A binder for this site on a PIN domain-containing protein from Burkholderiales faces a mixed surface. Aspartates and arginines lie close to aromatic and aliphatic side chains, so covering nonpolar atoms risks burying a charge without a partner. All structures and outcomes here come from structure prediction, and no binding was measured.

Target sequence: MTSPLLRPALCVLDTQVLLDWALFDDPRVRPWAEAIQRGSVRWIYCAAMQVEALRVVHYPALARRFDPQASADKLADCFARWGQCCATPPTQHCLVCADPDDQMFLDLALAQHAANLLSRDRAVLQLARRARPLGLHIGPPESASAPG

The starting design is a 75-residue, two-helix minibinder: GLSADQKELFHQLRRLLWELNNRRVAAAERRYARRSRRGGSRRRRRAARRRIRRRGKQRFYELPFIAEELLEALQ

Predicted structure:
Amino acid sequence: MTSPLLRPALCVLDTQVLLDWALFDDPRVRPWAEAIQRGSVRWIYCAAMQVEALRVVHYPALARRFDPQASADKLADCFARWGQCCATPPTQHCLVCADPDDQMFLDLALAQHAANLLSRDRAVLQLARRARPLGLHIGPPESASAPG
Amino acid sequence: GLSADQKELFHQLRRLLWELNNRRVAAAERRYARRSRRGGSRRRRRAARRRIRRRGKQRFYELPFIAEELLEALQ
Repeated sequence: MTSPLLRPALCVLDTQVLLDWALFDDPRVRPWAEAIQRGSVRWIYCAAMQVEALRVVHYPALARRFDPQASADKLADCFARWGQCCATPPTQHCLVCADPDDQMFLDLALAQHAANLLSRDRAVLQLARRARPLGLHIGPPESASAPG
Repeated sequence: GLSADQKELFHQLRRLLWELNNRRVAAAERRYARRSRRGGSRRRRRAARRRIRRRGKQRFYELPFIAEELLEALQ
């Protein structure tokens, strides 16, 4: 029995990985971006993650190189076309991030039983070993193969 | 435009600069935590550590442009 279209694995992207996809076209993220776009994996997010991404494109370093409104429009379109918005997850006490601003990524990944949380942030990556028995792979995009 | 080799070098430089920035933020947090134990409330200490991490994340978004400058300097 095959069910190729019914239940793709879920992934969560931290903000930096999303920007590597949406603004920088980083080749290490491209396999994941393509898998999301063809439906082989389902990218999930919650409202707070969208708020953070839209705030970050106004940081001076990015605003100097990318027009902030154009970046915000591009991100909003990316969320609408390729992401699935989920309800704010409850706090997950089994994985506590040293950076409270990043707790939401862990909370959502665990609440929704995501297979992957993609991140380059040290505070998130430090939880990878503890996440593994919970069924969650935490790592940078190149650390796991994107689903076919 | 960049050649395929130059693009790969660019992204390698970005990744190395990311790791350096992460280490700088972690070290800054450790230094602040040691000094703060003597004179600050828990709430004030948490706010200060959050500001350190946010400054590091803002610098983190500068790193692709630093990598571009390094790549150009290597030509």

It has no reliable bound pose and serves as the current lead until a mutant outranks it. Mutations always refer to the binder.

The first mutant, R50Y/R54W/K57A, replaces basic residues in helix 2 that have no defined partners. The change seems to hurt predicted binding. Trading charge for aromatic bulk and an alanine yields no dependable pose, so contacts cannot explain the result.

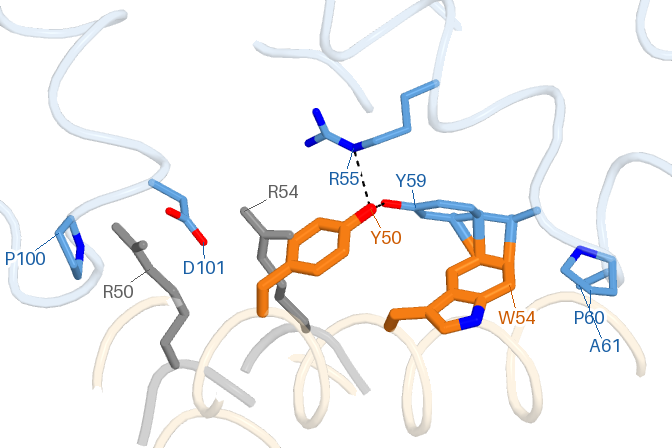
R54W and R50Y near target R55, Y59, P100 and D101, with old side chains gray, new ones orange and target residues blue. Throughout, dashed lines are the polar contacts of just the one model drawn; only those that persist from model to model count as bonds in the text.

Next, H11R lengthens a helix 1 residue, also without known partners, and fixes its positive charge. What follows for predicted binding is impairment. The pose stays uncertain and offers no explanation.

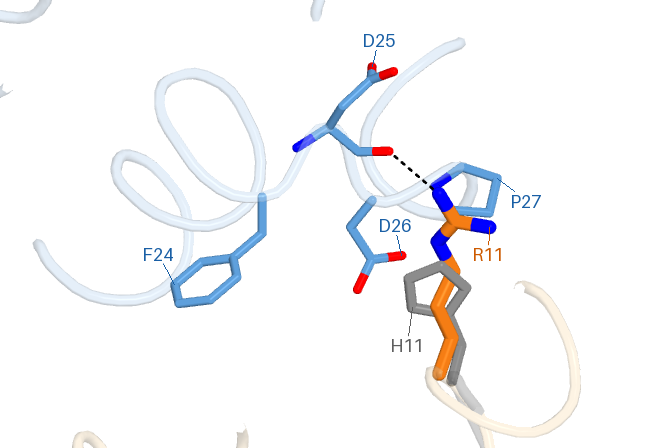
H11R beside target F24, D25, D26 and P27.

R14M/R53A/F60W removes two arginines and enlarges an aromatic ring, none with established contacts. If these mutations are made, the binder is expected to bind worse. It still finds no settled position, and the cause is unclear.

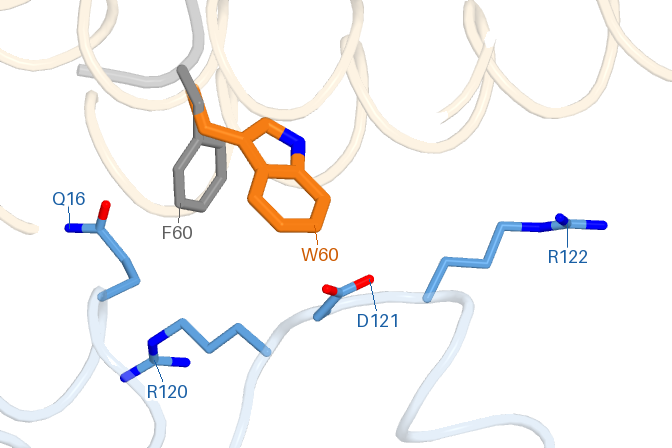
F60W near target Q16, R120, D121 and R122.

F60Y adds only a hydroxyl to that same unplaced ring in helix 2. Its predicted annotation is strongly affinity-enhancing. A defined pose appears, with Y60 lying against target Q16, D20 and R120 and hydrogen bonding to D20. Tyrosine probably suits this polar patch because it offers both a packing surface and a donor. This mutant becomes the current lead.

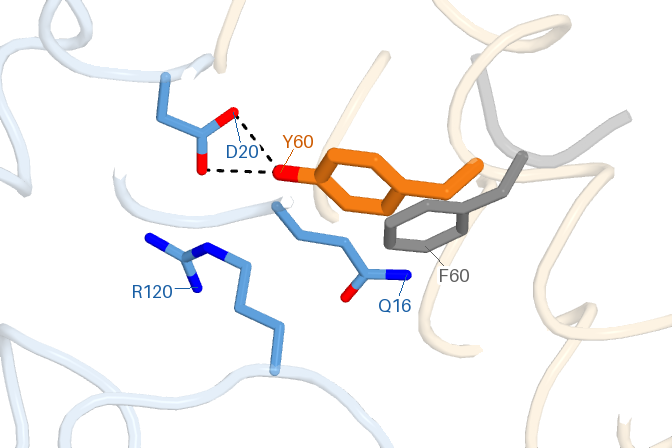
F60Y with target Q16, D20 and R120.

E8D/R50E/E68I alters E8 and E68, which form salt bridges with target R28 and R65, and R50, which rests on target P100. In silico, this should lower affinity. D8 and E50 make no lasting contact, I68 keeps only packing against R65, and binder R54 loses its salt bridge to target D101. The shorter aspartate may fall short, and E50 may be repelled by the acidic stretch around P100.

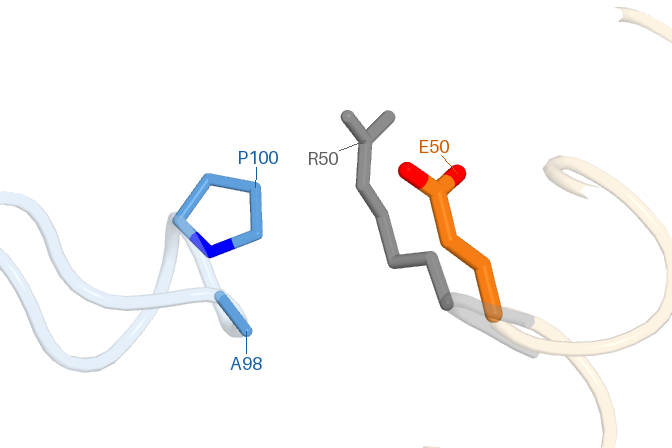
R50E near target A98 and P100.

R15F/W18Y/A26M reworks helix 1, where R15 sits near the like charges of target R28 and R120, W18 hydrogen bonds to the R120 backbone, and A26 grazes target R122. The change seems to hurt predicted binding badly. The new residues all find partners: F15 on R28 and R120, Y18 on R120 with a hydrogen bond to target D20, and M26 on R122. However, binder H11 and R14 leave target F24, and R50 leaves P100. Local gains may come at the expense of the overall fit.

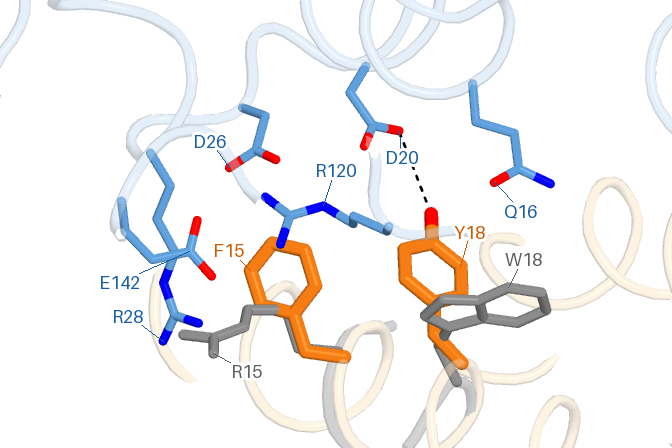
R15F and W18Y among target Q16, D20, D26, R28, R120 and E142.

In N22Q/A26P/Y60S, N22 and A26 only brush target R122, while Y60 holds its place at target Q16, D20 and R120. Severe impairment is predicted. The pose dissolves, plausibly because serine cannot fill the ring's space and proline disrupts helix 1.

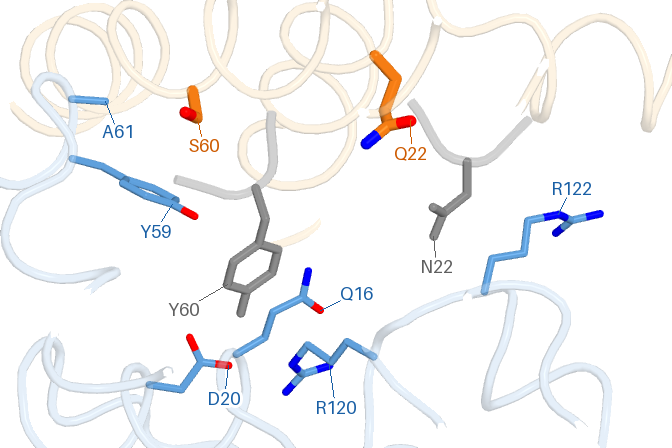
Y60S and N22Q overlaid on the lead's pose, near target Q16, D20, R120 and R122.

Y60A/Y61E/E62A replaces Y60 again, along with Y61, which nestles among target Q16, L19, V56, Y59 and L62, and E62, which touches target A61. With these mutations, the binder is expected to bind far worse. No reliable pose survives. Removing both rings and putting a carboxylate in a largely nonpolar pocket is the likely cause.

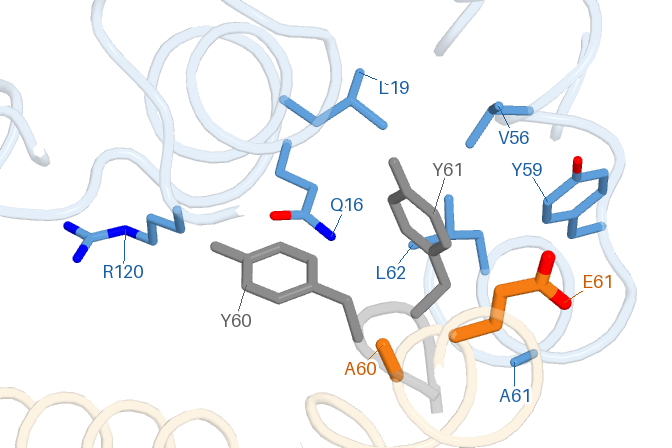
Y61E and Y60A overlaid on the lead's pose, with target Q16, L19, V56, Y59, L62 and R120.

K57E/Y61A/F65L changes K57, which pairs with target D99 and D102, the pocket residue Y61, and F65, which has no steady partner. The predicted annotation is strongly affinity-reducing. The binder again loses its defined position. A glutamate facing aspartates and an emptied pocket could each account for that.

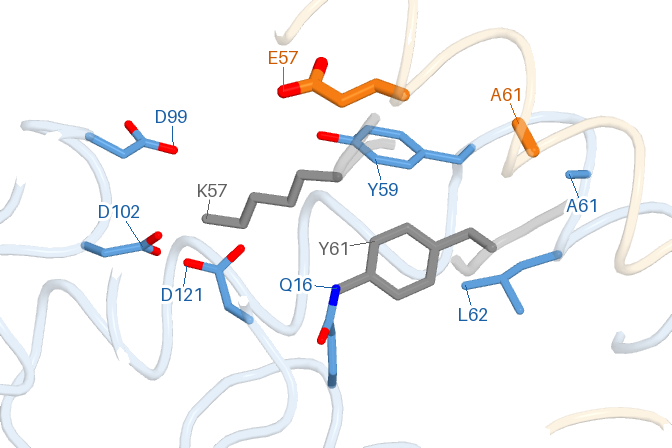
Y61A and K57E overlaid on the lead's pose, near target Y59, L62, D99, D102 and D121.

N22Q/P64T/F65M changes N22, just touching target R122, P64, resting on target F24, and the unpartnered F65. In silico, this should raise affinity greatly. Q22 packs against R122 and hydrogen bonds to its backbone, T64 stays on F24, and M65 reaches target F24, A61 and R65. Longer reach at 22, a flexible side chain at 65 and a proline-free helix may all contribute. Y60 gives up its contacts with target Q16 and D20, so its hydrogen bond appears dispensable here. All three mutations enter the current lead.

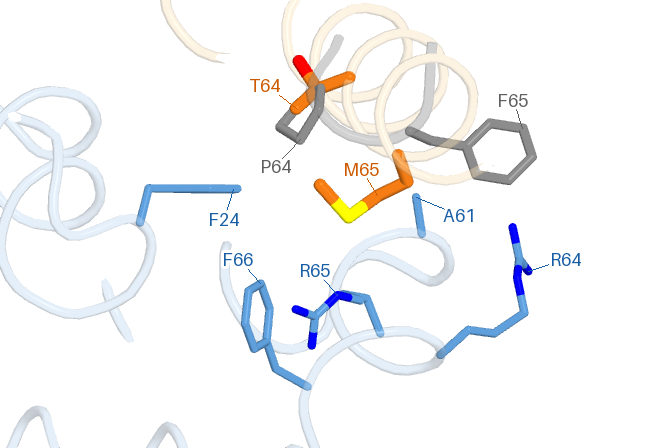
F65M and P64T beside target F24, A61, R65 and F66.

In R15L/R44A/R53Y, R15 lies near target R28 and R120 and pairs with target E142, R44 has no steady contact, and R53 leans on target D99. The change seems to do essentially nothing to predicted binding. L15 packs against R28 and R120, A44 stays free, and Y53 covers target A98, D99 and A123. Added packing may offset the lost salt bridge. The current lead stays.

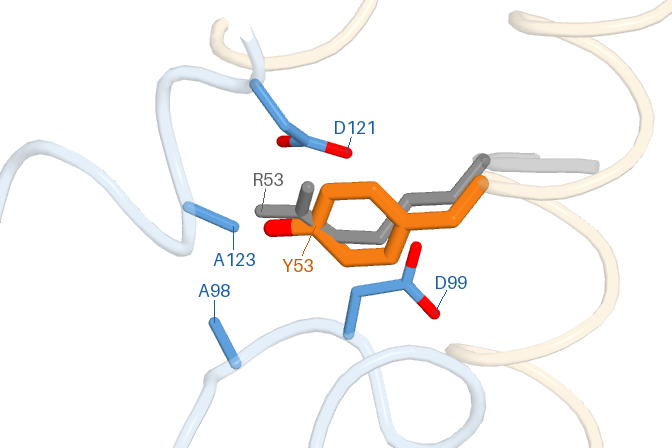
R53Y with target A98, D99, D121 and A123.

R15P/Y61L/M65F revisits R15, together with Y61, now against target F24, V56, Y59 and L62, and M65, on target F24, A61 and R65. What follows in the model is impaired binding. F65 extends to target L62 and F66, but L61 retains only Y59 and L62, P15 scarcely meets R28, and binder T64 leaves F24. Leucine probably underfills the pocket, and proline may distort helix 1.

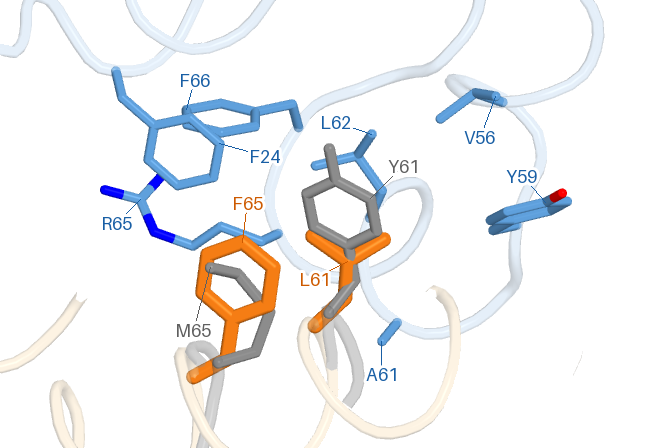
Y61L and M65F among target F24, V56, Y59, A61, L62, R65 and F66.

R14T/Q22R/R53W replaces R14, which pairs with target D20 and D26 and lies on F24, Q22, bonded to the target R122 backbone, and R53, on target D99. If these mutations are made, predicted binding is far worse. The pose shifts: W53 spreads over target A98, D99, P100 and A123, but T14 loses contact, R22 hardly reaches R122, and binder F10 and H11 leave F24. Lost salt bridges and repulsion between arginines may both loosen helix 1.

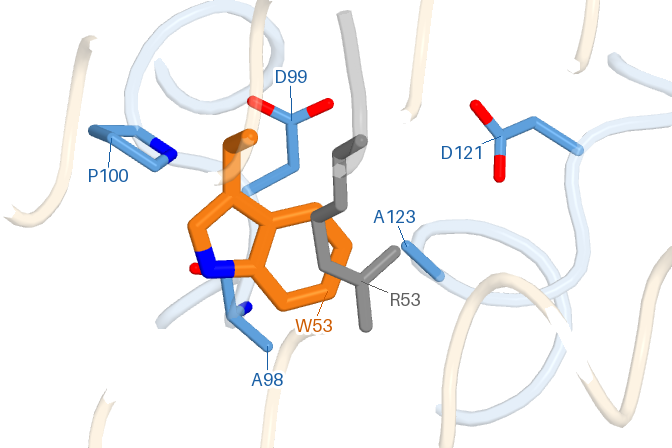
R53W with target A98, D99, P100, D121 and A123.

M65I puts a branched side chain where methionine meets target F24, A61 and R65. The predicted annotation is affinity-neutral. Isoleucine touches the same residues, suggesting that either aliphatic shape fits. The current lead keeps M65.

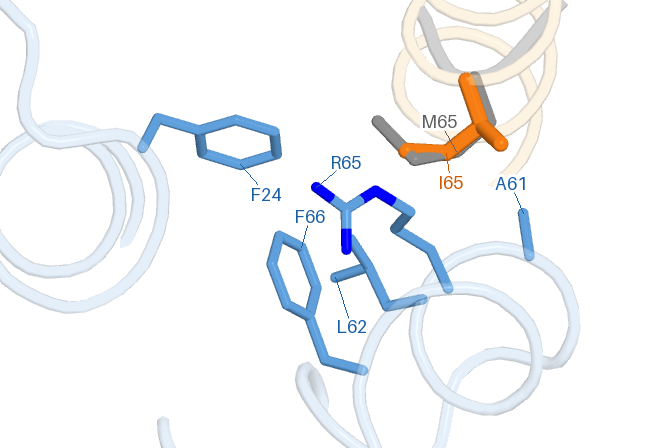
M65I beside target F24, A61, L62, R65 and F66.

Q12E/N21V/R53Y changes Q12 and N21, neither in steady contact, and R53, on target D99. In silico, this should raise affinity. Y53 again covers target A98, D99 and A123, while E12 and V21 stay off the target. Binder R15 gains a salt bridge to target D26, and R49 a hydrogen bond to the A98 backbone. R53Y appeared earlier in a neutral mutant, so its companions seem to matter, perhaps including the retained R15. This mutant becomes the current lead.

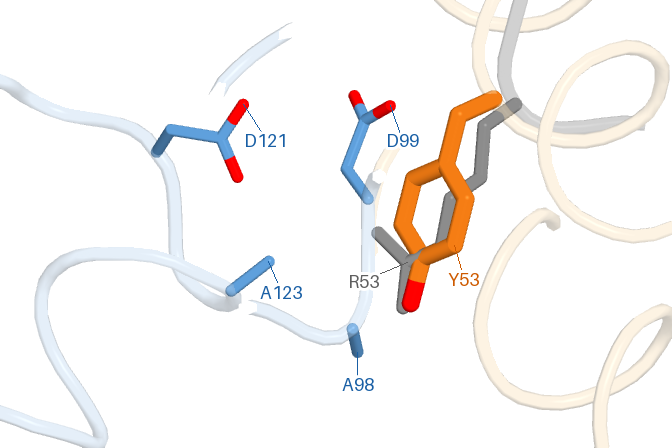
R53Y near target A98, D99, D121 and A123.

E19R/K57I/Y61R alters E19, paired with target R122, K57, paired with target D99, D102 and D121, and Y61 in its pocket. The change seems to hurt predicted binding severely. No dependable pose remains, probably because both charge pairings are broken and a charged group replaces the pocket's ring.

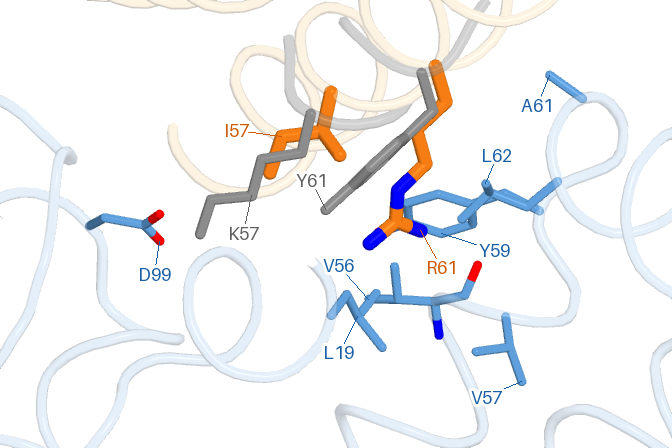
Y61R and K57I overlaid on the lead's pose, with target L19, V56, Y59, L62 and D99.

The best design carries Q12E/N21V/Q22's parent mutation N22Q along with R53Y/F60Y/P64T/F65M. It ranks far above the start and has a confidently predicted interface: GLSADQKELFHELRRLLWELVQRRVAAAERRYARRSRRGGSRRRRRAARRRIYRRGKQRYYELTMIAEELLEALQ

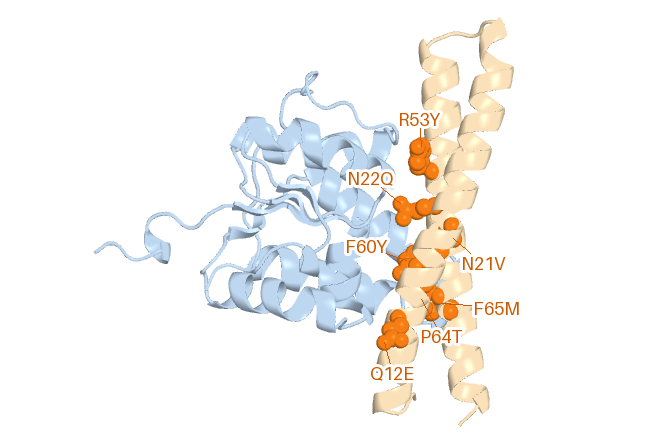
The final complex, with the target pale blue, the binder pale orange and side chains that differ from the start as orange spheres.

The predictions favor a pair of tyrosines in helix 2: Y60 beside target Q16, and Y61 among target F24, V56, Y59 and L62. Methionine or isoleucine at 65 helps cover F24, alongside binder F10, H11 and T64, while Y53 suits the patch at target A98 and A123. They also favor matched charges, with binder K57, R50 and R54 facing target D99, D101, D102 and D121, binder R14 and R15 facing target D20 and D26, and binder E19 and E68 facing target R122 and R65. Binder W18 and Q22 supply hydrogen bonds to the target backbone at R120 and R122.

The modelled results argue against small or charged residues at 60 and 61, acids at 50 and 57, prolines in helix 1, and extra packing that pulls that helix off target F24. Most of these lessons rest on combined mutations, since only H11R, F60Y and M65I were tried alone.